# Reshaping a nanobody against the small subunit of molybdopterin converting factor

The surface this nanobody covers is made of a strand, parts of two helices and the loops beside them. It belongs to the small subunit of molybdopterin converting factor from Campylobacterota.

Target sequence: MYIILNAFSFLREKLAQKGIPYLDAQWMIDDKTRVVDLIDSLGLKQSDVEAVFLNHTVSSKETLLKEGDRVALLPPGTPGSYRLLSGLKEEH

Starting nanobody: QLQLVESGGGLVQAGGSLRLSCTASGSTFLMGWFRQGPGKEREFVAYIIVKGGLTYYADSVKGRFTISRDNAKNTLYLQMNSLKSEDTAVYYCAAYATADSPEPVWGKGTRVTVSS

A model of the two together, with the target as the first chain:
Amino acid sequence: MYIILNAFSFLREKLAQKGIPYLDAQWMIDDKTRVVDLIDSLGLKQSDVEAVFLNHTVSSKETLLKEGDRVALLPPGTPGSYRLLSGLKEEH
Amino acid sequence: QLQLVESGGGLVQAGGSLRLSCTASGSTFLMGWFRQGPGKEREFVAYIIVKGGLTYYADSVKGRFTISRDNAKNTLYLQMNSLKSEDTAVYYCAAYATADSPEPVWGKGTRVTVSS
């Protein structure tokens, strides 16, 4: 199944250093993947991700991912979580 | 030091199939395939994140190519179907040994020629 990955702030730098796509990036994953498993697979520490949005809704890291989920990963200290309502990024 | 050895390249007719292999000498975090066609810059083909088996493809190969890995053999595969002349290139295996590795390790490449 696939998901659409977006990472923010210093998570972008960490992923970009390895060439891991993070901007509206369509990744294929196993059906029994939770958000916590995704974070771990990307080589990120759980402490690197403070907030998770699934399809524009704040979600738990324990949530099981589904086909077509839009996943946003946010690090600690991201300014204004309310700005994340529009943090779907400008279309390019 | 991590080493990568590709194999499986060759001559194949357009519309045909070929499977590339890449064996890694040690632990890997991220593995992938890149290719360089005649007179072109090296381009991304596909990635797999070893933990979790997450895959990502370039648009030009989606639906035709499948990246996979045999964890027990520490071997990466690229199954190439519906090959086109535009797929003619030297195919390179690349890998990051750990999540903290600053640069990838590259294989020597394996040549694929697709004849019309």

Residues are numbered sequentially along each chain, not by an antibody scheme. On the target, the strand runs from Ala25 to Ile29 and displays Trp27. One helix carries Lys18 and leads into a loop with Ile20 and Pro21, while the other carries Leu38, Asp40, Ser41 and Leu42.

All structures and binding effects here are computed from models, not measured. Each candidate is made from the best design so far.

## The strand and the helix beside it

The first candidate changes binder Tyr56 to Asp. The tyrosine lies against target Pro21, Ala25, Gln26 and Trp27. The prediction classes this substitution as strongly affinity-reducing. No reliable bound arrangement emerges, probably because a short, charged side chain cannot cover the surface that the ring does.

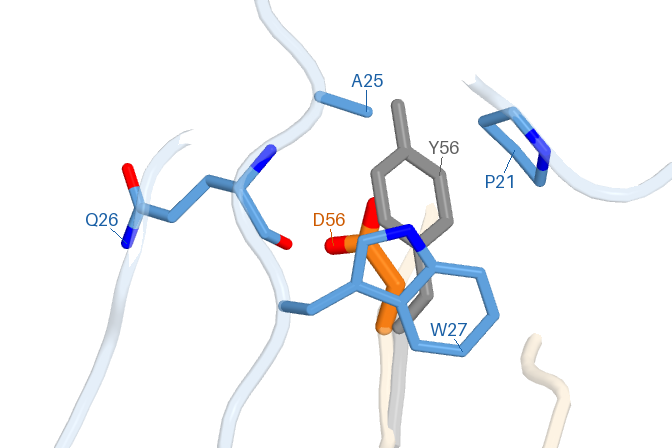
Tyr56 to Asp laid onto the earlier pose, with the old side chain gray, the new one orange and target Pro21, Ala25, Gln26 and Trp27 blue. Only one of the repeated predictions is pictured each time, with dashes for its possible hydrogen bonds; some don't hold up in repeat predictions, and the text doesn't count them.

Next, binder Thr55 to Tyr is paired with Tyr56 to Phe. Thr55 shares a backbone hydrogen bond with target Met28, beside the patch under Tyr56. For predicted binding, the pair is very harmful. The model cannot place the nanobody with confidence, and either the added bulk or the lost hydroxyl could be responsible.

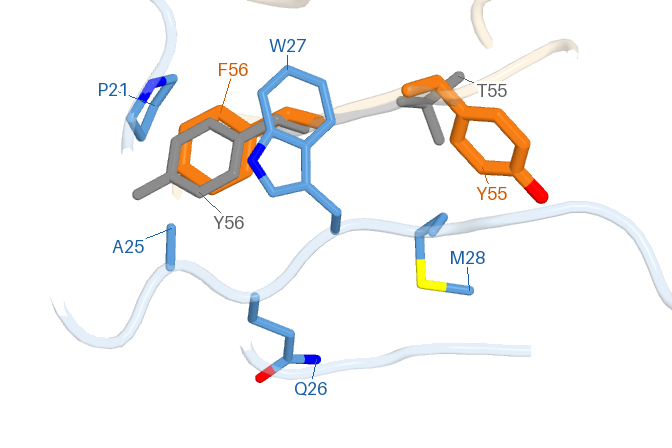
Thr55 to Tyr and Tyr56 to Phe, with target Pro21 and Ala25 through Met28.

Another candidate combines binder Ile49 to Leu with Tyr56 to Val. Ile49 touches target Trp27, Ser41 and Leu42, sharing the tryptophan with Tyr56. Against the starting design, this variant is expected to bind far more weakly. Its placement is uncertain. Valine may be too small to replace the ring, though its effect is not isolated.

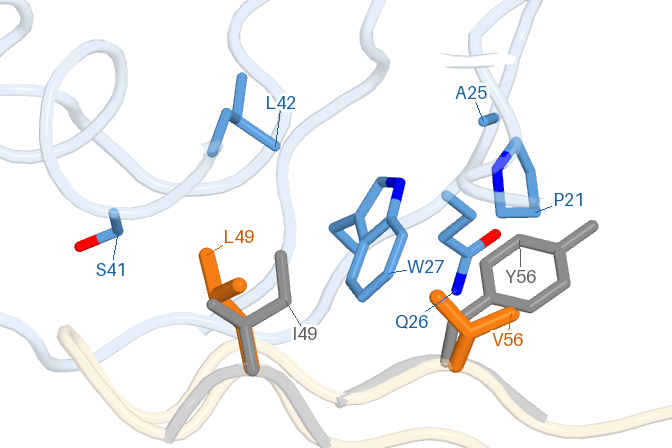
Ile49 to Leu and Tyr56 to Val laid onto the earlier pose, near target Pro21, Trp27 and Leu42.

Binder Ile49 to Ser comes with Leu54 to Met. Both original residues touch target Trp27 and Ser41, and Leu54 also reaches Ile29. The computed result is much weaker binding, with no dependable pose. A small polar serine plausibly leaves hydrophobic surface uncovered, but this pair cannot assign the blame.

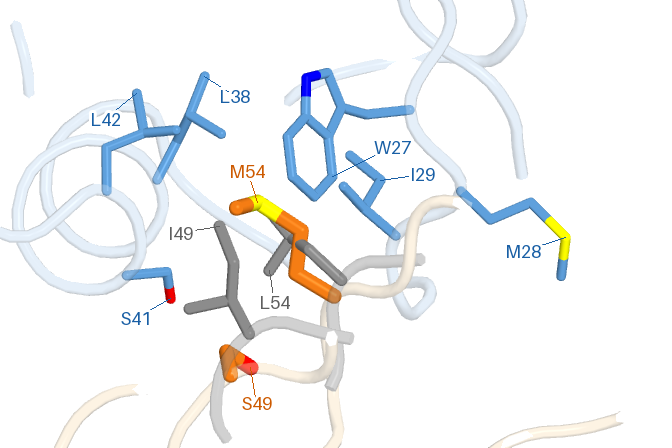
Ile49 to Ser and Leu54 to Met, near target Trp27, Ile29, Ser41 and Leu42.

Binder Ile49 to Met, on its own, alters the side chain resting on target Trp27, Ser41 and Leu42. Here, predicted binding improves. Methionine keeps Trp27 and Leu42 and exchanges Ser41 for Ile20, suggesting that its longer, unbranched chain fits this hydrophobic patch better. Met49 is carried forward.

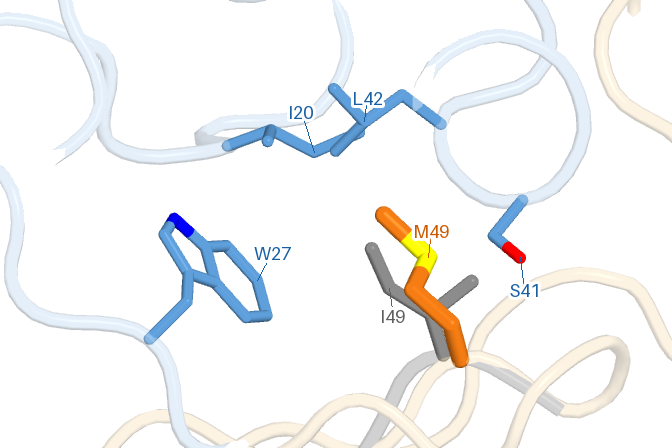
Ile49 to Met, with target Ile20, Trp27, Ser41 and Leu42.

The following candidate has binder Met49 to Ile and Leu54 to Ile. Met49 reaches target Ile20, Trp27 and Leu42, while Leu54 now touches Trp27, Ile29, Leu38 and Ser41. The pair is predicted to be strongly affinity-reducing, and the complex is poorly defined. Branching near the backbone may fit badly at either position.

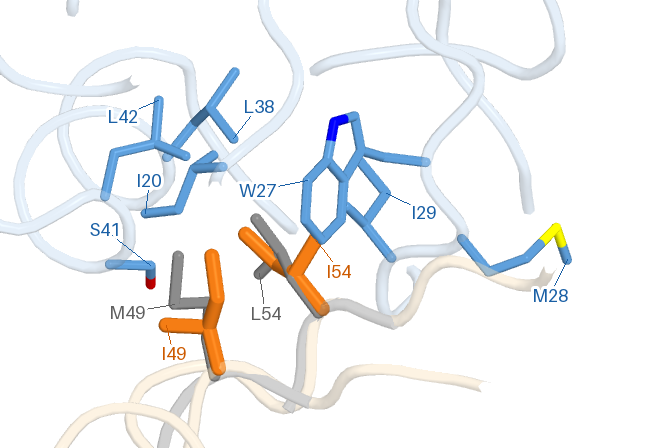
Met49 to Ile and Leu54 to Ile, near target Ile20, Trp27, Leu38 and Leu42.

## Around target Lys18 and Pro21

Binder Tyr47 to Asp replaces a residue that rests on target Pro21 and hydrogen-bonds to the backbone of Lys18. For modelled binding, the substitution is severely harmful. It yields no trustworthy pose, and aspartate is probably too short to supply either interaction.

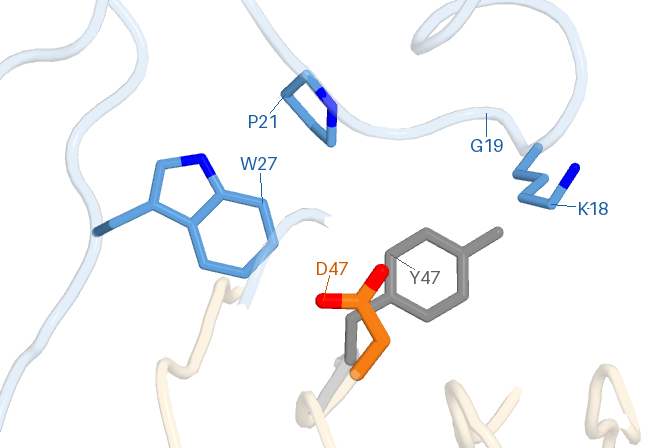
Tyr47 to Asp laid onto the earlier pose, with target Lys18, Gly19, Pro21 and Trp27.

Binder Thr98 to Tyr enlarges a residue that only grazes target Lys18. Compared with the best design so far, the variant is predicted to bind far more weakly, and its position on the target is unresolved. So slight a contact does not explain the loss, although a large ring might disturb the binder's own loop.

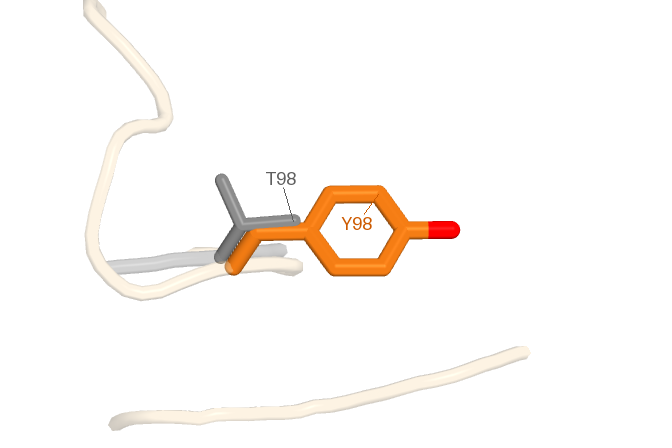
Thr98 to Tyr, with no target residue close enough to draw.

Binder Tyr56 to Leu puts an aliphatic side chain in place of the ring spanning target Pro21 and the strand. The calculation gives much weaker binding and no settled complex. Hydrophobic character alone appears insufficient here.

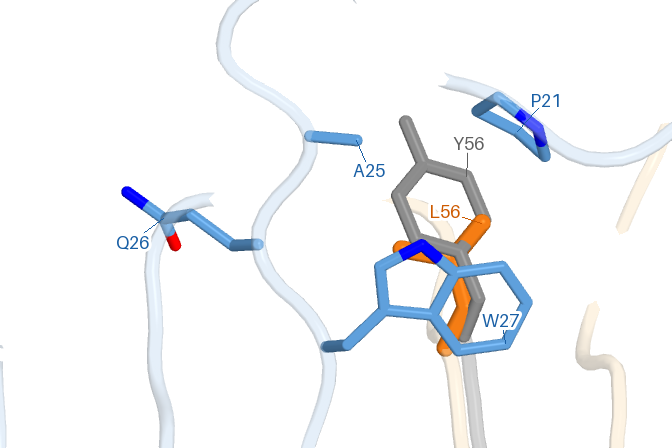
Tyr56 to Leu, with target Pro21, Ala25, Gln26 and Trp27.

## The rim of the interface and the strand

Binder Glu103 to Asp shortens an acidic residue that has no consistent contact with the target. With this substitution, predicted binding improves. Aspartate makes no lasting contact either, so the interface offers no explanation. Asp103 is carried forward with Met49.

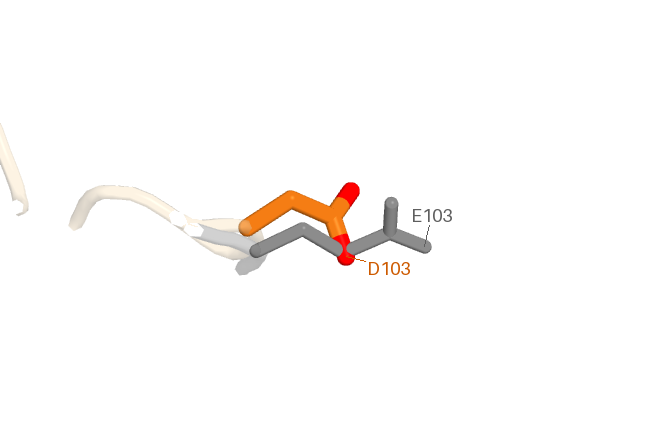
Glu103 to Asp, with no target residue near enough to show.

Binder Gly53 to Phe is combined with Thr55 to Leu. Gly53 brushes target Met28, and Thr55 pairs with its backbone. The prediction classes the combination as affinity-reducing. Leu55 keeps the backbone bond and packs against Met28, Phe53 meets target Asp30, and binder Leu54 gains target Leu42. The added contacts may be outweighed by lost glycine flexibility or by a nonpolar ring crowding a carboxylate.

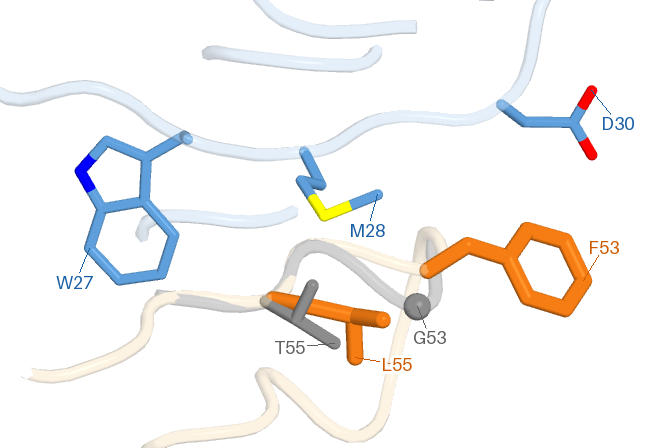
Gly53 to Phe and Thr55 to Leu, with target Trp27, Met28 and Asp30.

Binder Phe29 to Tyr adds a hydroxyl to a ring touching target Lys18, Leu42 and Gly43. For predicted binding, this is essentially inconsequential. Tyrosine keeps those contacts and hydrogen-bonds to the backbone of Leu42, a residue that binder Leu54 now also touches. The new bond may only repay the cost of taking the hydroxyl out of water. Phe29 stays.

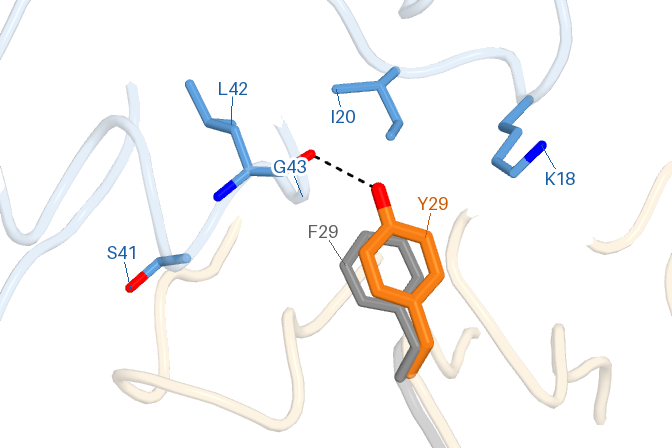
Phe29 to Tyr, near target Lys18, Leu42 and Gly43.

Binder Tyr56 to Arg brings a positive charge to the site over target Pro21 and Ala25 through Trp27. This variant is expected to bind far more weakly than the best design so far. No convincing pose is found, suggesting that arginine's length and flat tip cannot stand in for tyrosine.

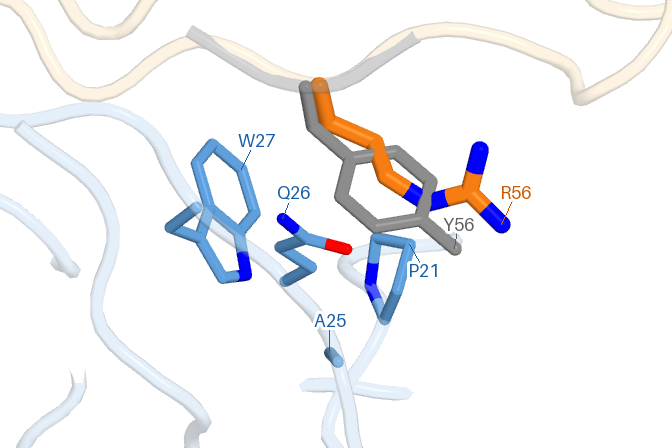
Tyr56 to Arg laid onto the earlier pose, with target Pro21, Ala25, Gln26 and Trp27.

## Around target Trp27 and Leu42

Binder Phe29 to Trp enlarges the ring against target Lys18, Leu42 and Gly43. Computed binding is about unaltered. Tryptophan keeps these contacts and adds target Ile20 and a hydrogen bond to the backbone of Ser41, a residue that binder Met49 now touches too. The site seems to tolerate different aromatic rings, and Phe29 is retained.

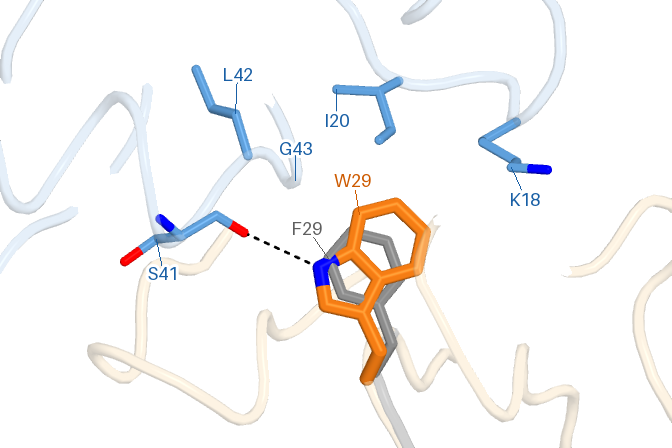
Phe29 to Trp, with target Lys18, Ile20, Ser41, Leu42 and Gly43.

Binder Met49 to Thr comes with Tyr96 to His. Met49 sits against target Ile20, Trp27 and Leu42, and Tyr96 against Lys18. With both changes, predicted binding worsens greatly and the pose becomes unreliable. Each new side chain is smaller and more polar, so packing could suffer at either site.

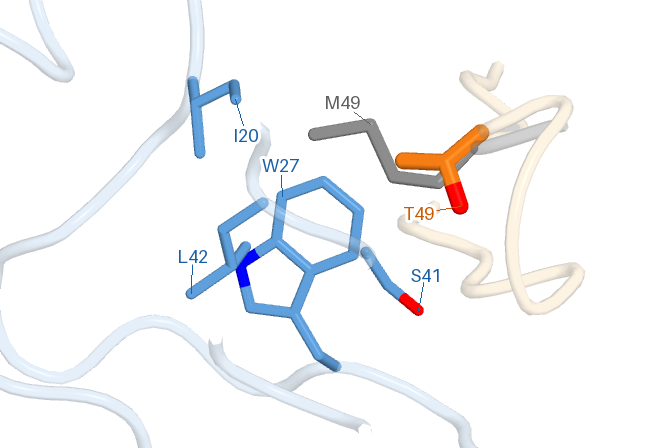
Met49 to Thr, with target Ile20, Trp27, Ser41 and Leu42.

Binder Lys51 to His is paired with Tyr56 to Ile. Lys51 forms a salt bridge with target Asp40 and a backbone hydrogen bond to Ser41, while Tyr56 covers Pro21 and the strand. The predicted effect is strongly affinity-reducing, with no clear bound arrangement. Losing the tyrosine may be enough, so the value of the salt bridge remains unknown.

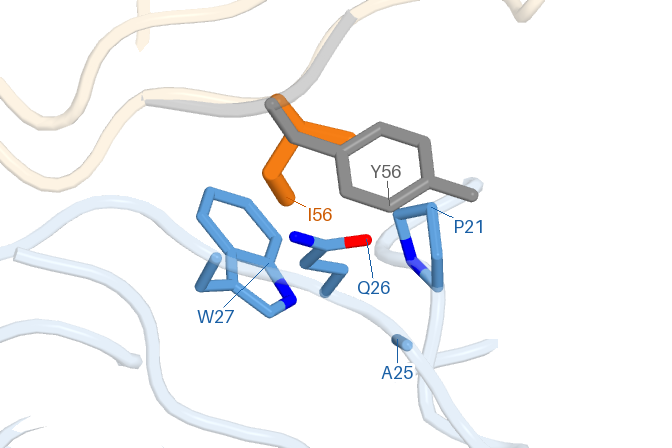
Tyr56 to Ile laid onto the earlier pose, with target Pro21, Ala25, Gln26 and Trp27.

Binder Met49 to Ile, now alone, restores the starting residue at the contact with target Ile20, Trp27 and Leu42. For modelled binding, this is very harmful. Isoleucine keeps Trp27 and Leu42 but misses Ile20, which binder Phe29 picks up. Binder Tyr47 also loses its bond to target Lys18, and binder Leu54 its contact with Leu38, so methionine may help seat its neighbours. This reversal could also account for the earlier loss alongside Leu54 to Ile.

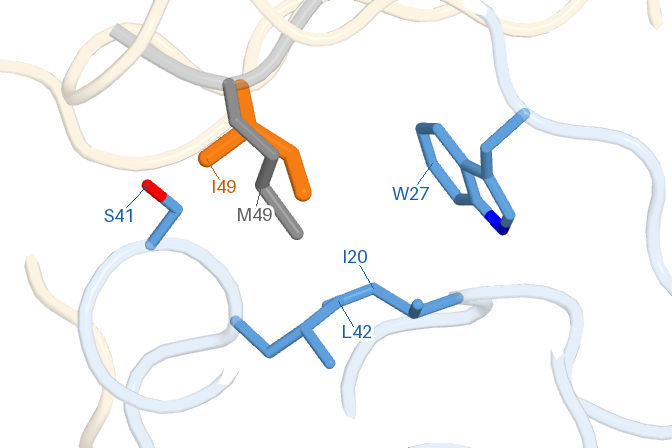
Met49 to Ile, with target Ile20, Trp27, Ser41 and Leu42.

Binder Leu54 to Met is combined with Pro102 to Val. Leu54 touches target Trp27, Ile29, Leu38 and Ser41, whereas Pro102 has no persistent target contact. Against the best design so far, the variant is predicted to bind more tightly. Met54 keeps those contacts and adds Leu42, and Val102 just reaches target Gln17. Fuller hydrophobic packing or a freer loop could explain the gain. Both substitutions are kept.

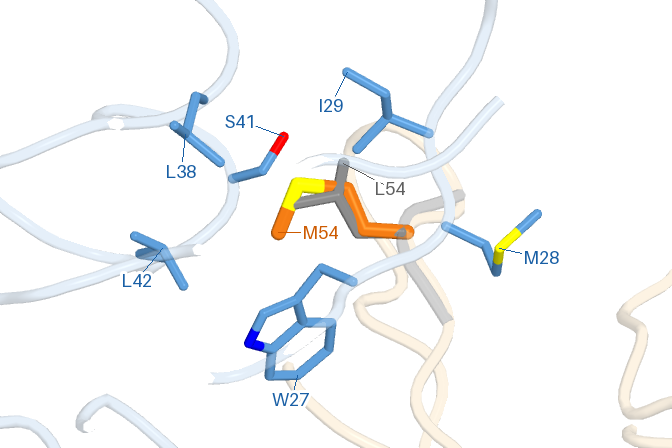
Leu54 to Met, near target Trp27, Ile29, Leu38, Ser41 and Leu42.

## The whole interface

The best design overall carries Ile49 to Met, Leu54 to Met, Pro102 to Val and Glu103 to Asp. Its predicted binding is far better than that of the start, and its interface is modelled with confidence.

Final nanobody: QLQLVESGGGLVQAGGSLRLSCTASGSTFLMGWFRQGPGKEREFVAYIMVKGGMTYYADSVKGRFTISRDNAKNTLYLQMNSLKSEDTAVYYCAAYATADSVDPVWGKGTRVTVSS

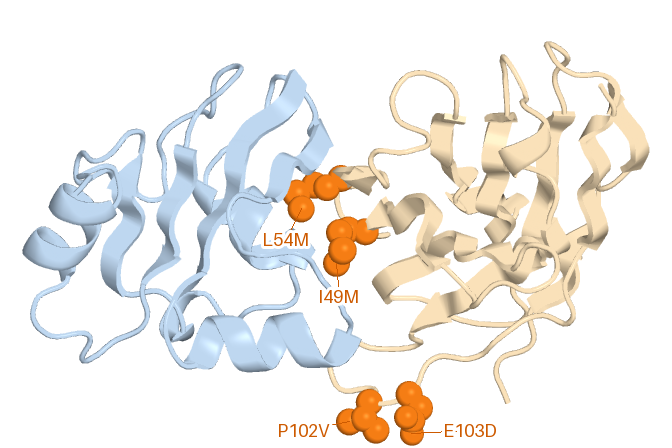
The final complex, with the target pale blue, the binder pale orange and side chains that differ from the start as orange spheres.

The predictions favor long, flexible, hydrophobic side chains over target Ile20, Trp27, Leu38 and Leu42. Methionine at binder position 49 has the clearest support, while methionine at 54 shares its credit with Val102. They also favor tyrosine at 56, across target Pro21 and the strand, and at 47, reaching the Lys18 backbone. Binder position 29 accepts Phe, Tyr or Trp about equally, and Asp is preferred to Glu at 103 for no evident reason.

The final model retains the salt bridge from binder Lys51 to target Asp40, the backbone pairing of Thr55 with target Met28, and the packing of Tyr96 against target Lys18, though none is tested alone. The predictions argue against replacing Tyr56, putting Asp at 47, using short or branched residues at 49, or placing a bulky ring at 98. Extra contacts at the rim do not by themselves bring better predicted binding.